The target was the ATP-cone domain of the transcriptional repressor NrdR from Thermosipho melanesiensis.

Target sequence: VFVVKKDGKREKFDRAKILNGVMKACEKTNVTLEEIEKLVDDVVNDVQKSGNLEILTLEIGKLVMEKLKKLNGVAYVRFASVYKDFREIDQ

Starting nanobody: EVQLVESGGGLVQTGDSLRLSCAASGSDISDFEAAWFRQAPGKQRELVARVTGSGRANYADFAKVRFTISRDTAKQTVYLQMSSLRPEDTAVYYCAVRGEFAAYWGQGTQVTVSS

Folding the sequences together gives this model.
Amino acid sequence: VFVVKKDGKREKFDRAKILNGVMKACEKTNVTLEEIEKLVDDVVNDVQKSGNLEILTLEIGKLVMEKLKKLNGVAYVRFASVYKDFREIDQ
Amino acid sequence: EVQLVESGGGLVQTGDSLRLSCAASGSDISDFEAAWFRQAPGKQRELVARVTGSGRANYADFAKVRFTISRDTAKQTVYLQMSSLRPEDTAVYYCAVRGEFAAYWGQGTQVTVSS
């Protein structure tokens, strides 16, 4: 499966990038590594079940957000902020 | 995984130039969108400039003429060249990068422009 990025570049699907992003979102929360690994595996399975040869980075991000929202609300907000414009609303 | 360290700030005079640097370590940021933000005392943080992994740059209106964002992929460093500095440019300047699934911020560097 190839991942299509915002700028149109394509690269092979890389579980480690998803794992690293989820781990960062879950820092200083009570989410365990086991829960993180399970979530990432579920995302990988969803991508594989789709049967698509290509998938947008944003679509992968949406799958992660759906699962994170159920797992931990703080992690969900942190992860979702990656897809917002660089402009900060509050600071 | 990514750590950002800003440098190059300091006290300068109106009209001076200053080059800020943002060194990344931990992971390759070549494909990351990079940006500089600033925050003056009592104000909200605002975008100054951003540059894509492919090198396209965008600027806030106040920065279009006087500032240039650039990157050196080999050094994993992002720059902000500031020219014709004015007292209203006084702020803490922050570097940020955004990858596919994570974003990272530096701690900021102070720029003070005296009249």
């Amino acid at each position: 499966v190839f991942v299509v990025k915002k700028d149109g570049k394509r690269e092979k699907f890389d579980r480690a990038k998803i794992l690293n992003g989820v781990m960062k979102a879950c820092e200083k929360t009570n989410v365990t590594l086991e829960e993180i690994e399970k979530l990432v595996d579920d995302v990988v399975n969803d991508v594989q079940k789709s049967g698509n040869l290509e998938i947008l980075t944003l679509e992968i991000g949406k799958l992660v957000m759906e699962k994170l929202k159920k797992l931990n609300g703080v992690a969900y907000v942190r992860f979702a902020s990656v897809y917002k414009d660089f402009r900060e609303i509050d600071q | 995984e990514v750590q950002l360290v800003e440098s190059g700030g300091g006290l300068v005079q109106t009209g001076d130039s200053l080059r800020l640097s943002c060194a990344a370590s931990g992971s390759d940021i070549s494909d990351f969108e990079a940006a500089w933000f600033r925050q003056a005392p009592g104000k909200q943080r605002e975008l100054v400039a951003r540059v894509t992994g492919s090198g396209r740059a965008n600027y806030a209106d106040f920065a279009k003429v006087r500032f240039t964002i650039s990157r050196d992929t080999a050094k994993q460093t992002v720059y902000l060249q500031m020219s014709s500095l004015r007292p209203e440019d006084t702020a803490v300047y922050y570097c940020a990068v955004r990858g596919e699934f994570a974003a990272y911020w530096g701690q900021g560097t102070q720029v003070t422009v005296s009249s």

All structures and outcomes were computed rather than measured, with each effect judged by comparing predicted interfaces.

The first candidate, p.Ala35Leu + p.Phe101Leu, was predicted to impair binding severely. In the starting nanobody, Ala35 rested against the target's Phe86, while Phe101 in CDR3 nestled among target Lys17, Ile18, Thr57, Ile60 and Phe79. The variant had no reliable pose. Leucine may have crowded the first site or underfilled the second.

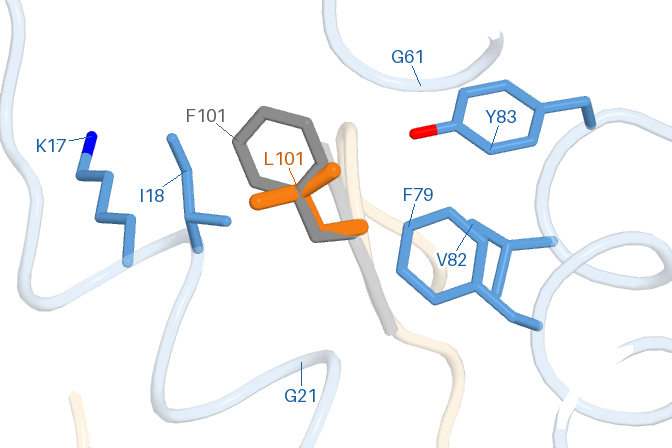
The p.Phe101Leu substitution overlaid on the earlier pose, with the old side chain gray, the new one orange, and target residues including Ile18 and Phe79 blue. Dashes in these pictures mark polar contacts in a single prediction; the description keeps to bonds found in a majority of the models.

A large predicted loss followed from p.Val97Ser + p.Glu100Gln, both in CDR3. Val97 had only grazed target Phe86, but Glu100 had formed salt bridges with target Lys5 and Lys17. Glutamine has a similar shape without the charge, which could explain why the binder's placement became uncertain.

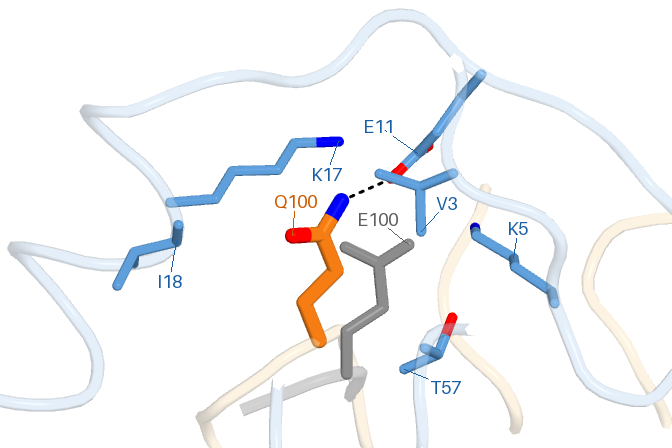
The p.Glu100Gln substitution beside target Lys5, Glu11, Lys17 and Thr57.

The CDR3 pair p.Arg98Leu + p.Ala103Val was computed to be strongly unfavorable. Arg98 had hydrogen-bonded to the target backbone at Val82 and Lys84 and leaned on Val82 and Phe86, whereas Ala103 made little contact. No convincing complex emerged, perhaps because a leucine side chain cannot donate hydrogen bonds.

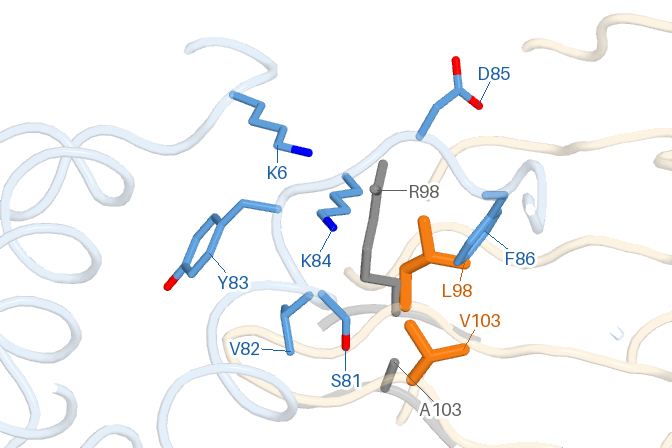
The p.Arg98Leu + p.Ala103Val pair on the earlier pose, near target Val82, Lys84 and Phe86.

Next, p.Asp31Gln + p.Val97Met + p.Arg98Val was predicted to impair binding. It removed both the CDR1 charge that paired with target Lys5 and Lys9 and the arginine that reached the target backbone. Either could have mattered, and the new contacts were too uncertain to interpret.

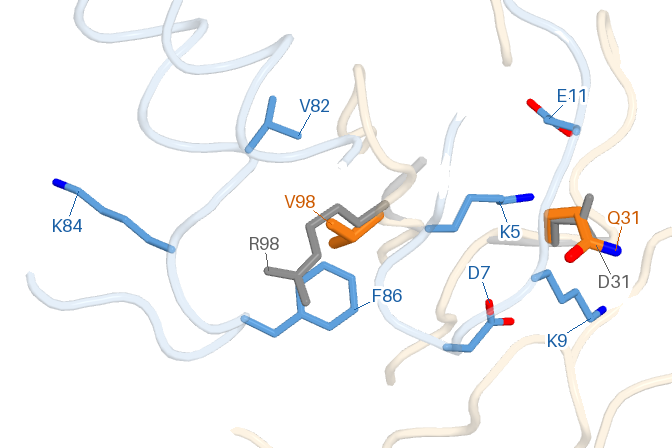
The p.Asp31Gln + p.Arg98Val substitutions on the earlier pose, with target Lys5, Lys9, Val82 and Phe86.

With p.Phe101Ser + p.Tyr104Phe came a large predicted loss and no dependable pose. Small, polar serine probably left the hydrophobic site around target Ile18 and Phe79 unfilled, although binder Tyr104, which had lain against target Lys24, also lost its hydroxyl.

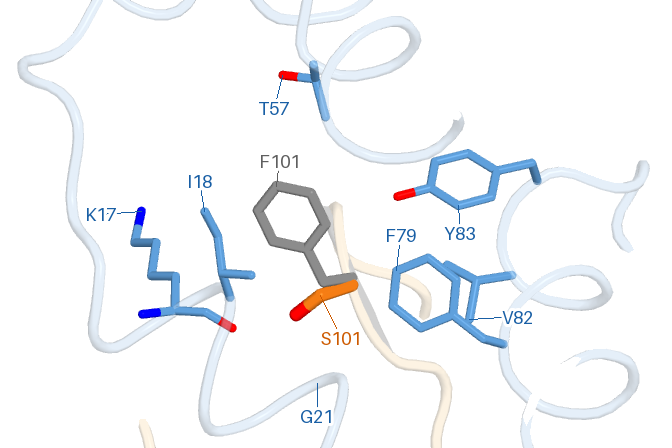
The p.Phe101Ser substitution on the earlier pose, among target Lys17, Ile18 and Phe79.

The candidate p.Asp31Ser + p.Glu100Arg was computed to be highly unfavorable. The original acids had paired with a target patch made of Lys5, Lys9 and Lys17. Removing them and adding a positive charge plausibly turned attraction into repulsion, and the binder could not be placed reliably.

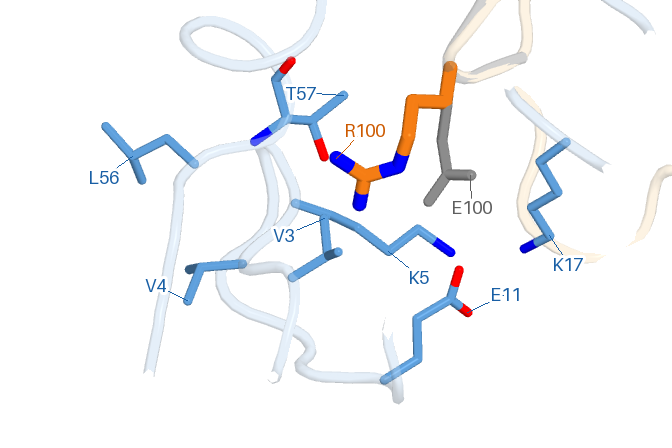
The p.Glu100Arg substitution on the earlier pose, near target Lys5, Glu11 and Lys17.

Combining p.Ala34Pro + p.Glu100Asp gave a large predicted gain, and this design replaced the starting nanobody as the current lead. Asp100 kept glutamate's interactions with the target: salt bridges to Lys5 and Lys17, packing against Lys5 and Thr57, and a backbone hydrogen bond to Tyr83. In CDR1, Ala34 had brushed target Phe86, while Pro34 made no lasting contact.

The pose also shifted. Binder Phe37 met target Asp85, and binder Arg50 hydrogen-bonded to the backbone of target Phe86 while approaching the like-charged Lys6. Binder Glu33 left target Phe86, and binder Arg98 lost its hydrogen bonds to the target backbone. The shorter acid, the stiffer proline or both may have reseated the nanobody.

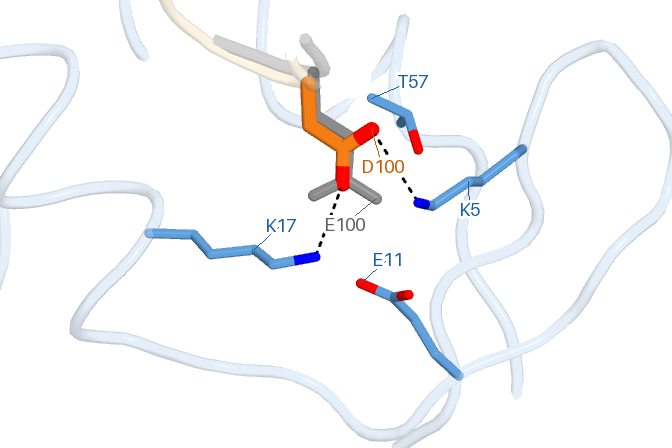
The p.Glu100Asp substitution with target Lys5, Glu11, Lys17 and Thr57.

On that background, p.Arg50Trp + p.Ala102Val was predicted to improve binding, and both substitutions were carried forward. In CDR2, Trp50 lay against target Ile89, replacing a positive charge near target Lys6. In CDR3, Val102 settled against target Lys24, which alanine had hardly reached. Binder Glu1 and Glu33 gained salt bridges to target Lys24 and Lys6, respectively, though binder Arg98 drew near that same Lys6 and binder Phe37 left target Asp85. Better nonpolar packing at either substituted site may have contributed.

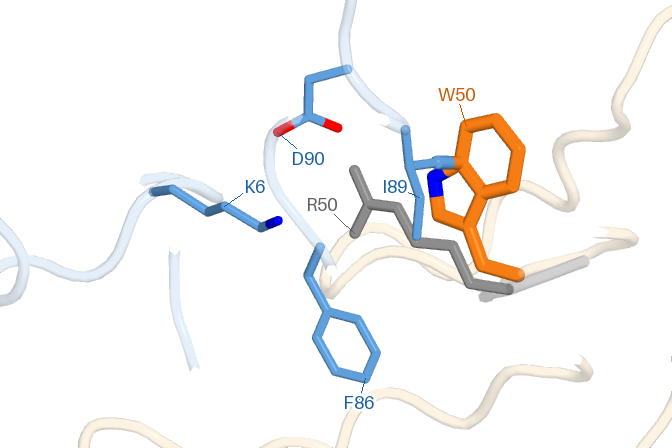
The p.Arg50Trp substitution beside target Lys6, Phe86, Ile89 and Asp90.

For p.Asp100Pro + p.Tyr104Phe, the predicted loss was large. Pro100 retained the backbone hydrogen bond to target Tyr83 but gave up the salt bridges to Lys5 and Lys17 and the contact with Thr57. Binder Glu33 also lost its bridge to target Lys6. Since Phe104 still lay against target Lys24, the proline was the likelier cause.

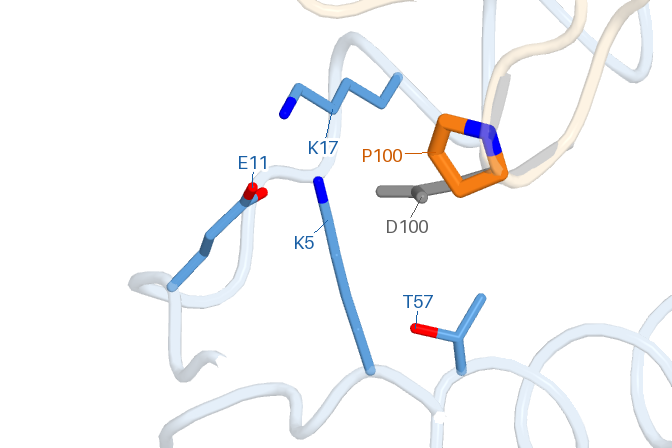
The p.Asp100Pro substitution near target Lys5, Lys17 and Thr57.

The combination p.Trp50Tyr + p.Ala96Met + p.Arg98Tyr was predicted to impair binding sharply. In the current lead, Trp50 touched target Ile89, Ala96 and Arg98 touched target Phe86, and Arg98 again hydrogen-bonded to the backbone of target Val82. The variant's pose was unresolved, possibly because of crowding around Phe86.

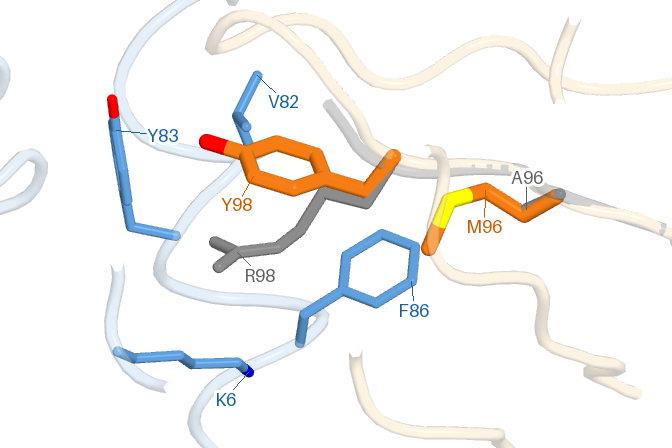
The p.Ala96Met + p.Arg98Tyr substitutions on the earlier pose, with target Val82, Tyr83 and Phe86.

A steep predicted loss accompanied p.Trp50Val + p.Arg98Lys + p.Val102Pro, which yielded no trustworthy pose. Lysine preserved the charge at binder position 98, but not arginine's hydrogen-bonding geometry. The other substitutions may also have disturbed packing against target Ile89 and Lys24.

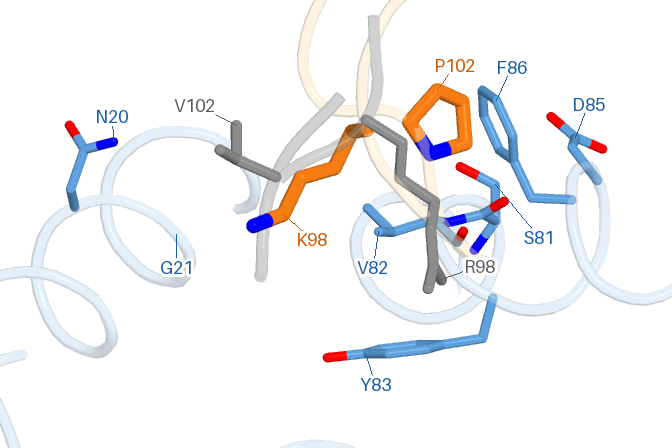
The p.Arg98Lys + p.Val102Pro substitutions on the earlier pose, near target Gly21, Val82 and Phe86.

The pair p.Trp50Leu + p.Ala96Arg was computed to be unfavorable. Leu50 did not maintain the contact with target Ile89, and Arg96 merely skimmed target Asp85, where alanine had sat against Phe86. Binder Phe37 lost its packing with target Phe86, binder Arg45 its salt bridge to target Asp85, and binder Asp100 its backbone hydrogen bond to target Tyr83. Arginine may have been too long for this site.

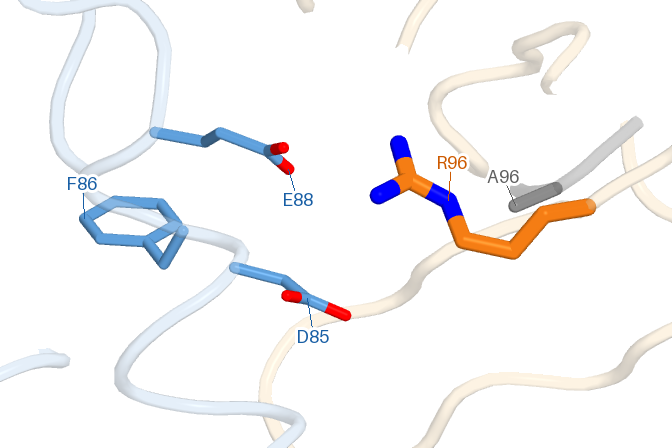
The p.Ala96Arg substitution beside target Asp85, Phe86 and Glu88.

Then p.Ser54Gly + p.Arg98Val + p.Ala103Ser produced a large predicted loss. Ser54 had scarcely reached target Asp7, but Arg98 and Ala103 both bordered target Phe86. Shortening one and making the other polar may have weakened that cluster, though there was no reliable pose to confirm it.

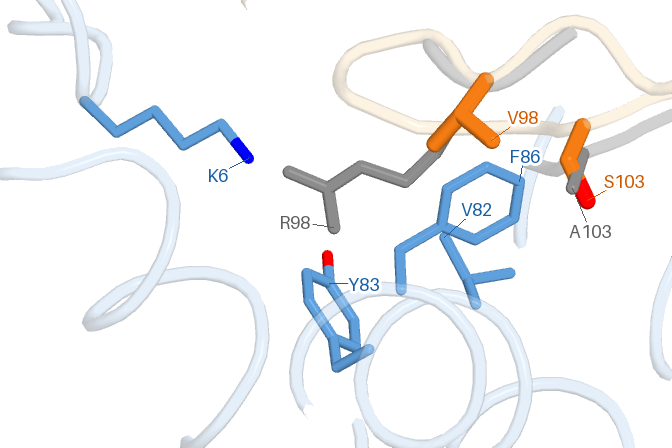
The p.Arg98Val + p.Ala103Ser substitutions on the earlier pose, with target Val82 and Phe86.

The candidate p.Pro34Ser + p.Gly53Thr + p.Arg56Lys was computed to be favorable and became the current lead. In CDR2, Thr53 hydrogen-bonded to target Lys9, which glycine had only grazed. Binder positions 34 and 56 had no persistent target contact before or after, and binder Glu33 came near the like-charged target Asp90. The new hydrogen bond is a plausible explanation, but it was never tested alone.

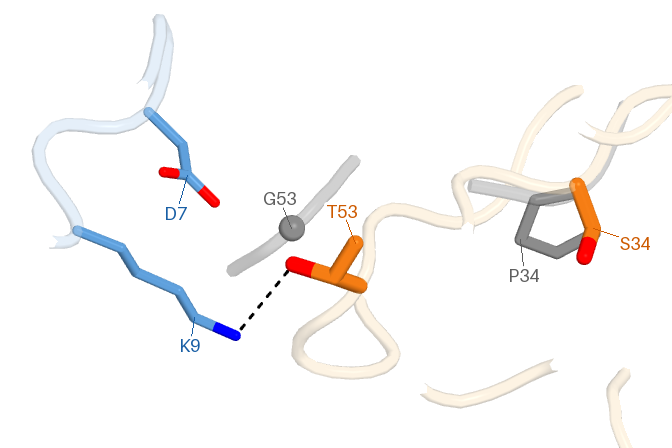
The p.Pro34Ser + p.Gly53Thr substitutions with target Asp7 and Lys9, the old binder overlaid on the new pose.

Introducing p.Ser54Asp + p.Arg98Trp was predicted to impair binding greatly. Ser54 had minimal contact with target Lys9, while Arg98 now formed a salt bridge with target Asp90 alongside its contacts with Val82 and Phe86. Bulky, neutral tryptophan cannot supply that bridge, which may be why no clear pose emerged.

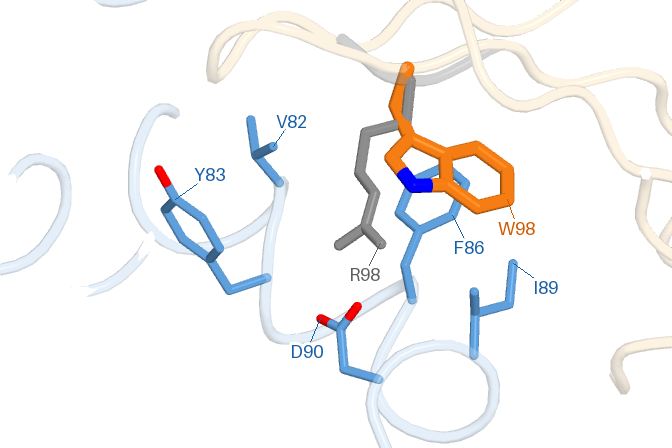
The p.Arg98Trp substitution on the earlier pose, near target Val82, Phe86 and Asp90.

With p.Glu33Val + p.Trp50Ile + p.Phe101Gln, the predicted loss was large and the pose uncertain. Any relief from removing the acid near target Asp90 was probably outweighed by losing the aromatic rings that had covered target Ile89 and filled the site around Ile18, Ile60 and Phe79.

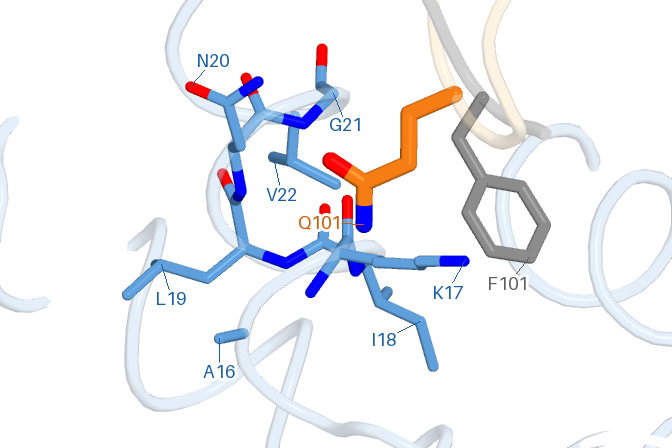
The p.Phe101Gln substitution on the earlier pose, beside target Lys17, Ile18 and Gly21.

The best design overall carried p.Ala34Ser + p.Arg50Trp + p.Gly53Thr + p.Arg56Lys + p.Glu100Asp + p.Ala102Val. It showed a large predicted gain over the start, with a confidently modelled interface.

Final nanobody: EVQLVESGGGLVQTGDSLRLSCAASGSDISDFESAWFRQAPGKQRELVAWVTTSGKANYADFAKVRFTISRDTAKQTVYLQMSSLRPEDTAVYYCAVRGDFVAYWGQGTQVTVSS

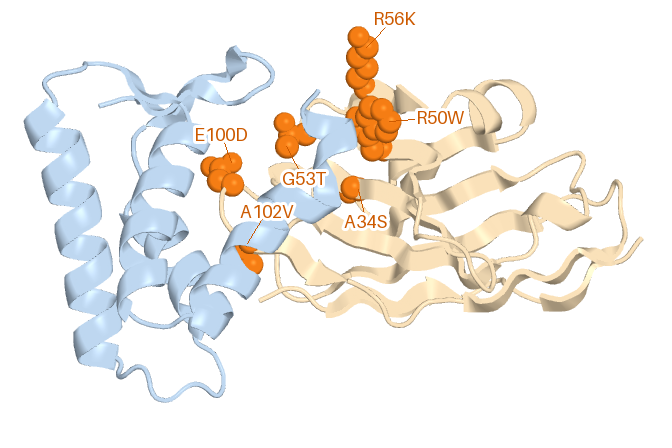
The whole final complex, with the target pale blue, the binder pale orange, and side chains that differ from the start as orange spheres.

Against this target, the predictions favored a CDR3 with an acid at position 100 facing target Lys5 and Lys17, phenylalanine at 101 among target Ile18, Ile60 and Phe79, and arginine at 98 reaching target Val82, Phe86 and Asp90. Small alanines at binder positions 96 and 103 joined framework Phe37 and Trp105 around target Phe86. The favored design also placed tryptophan at 50 against target Ile89, valine at 102 against target Lys24, and a hydrogen-bonding threonine at 53 beside target Lys9.

The predictions disfavored removing or reversing the charge at binder position 100, replacing Arg98, shrinking the aromatics at 50 and 101, and adding bulk at 96. Because every candidate combined substitutions, each of these single-position preferences remains an inference.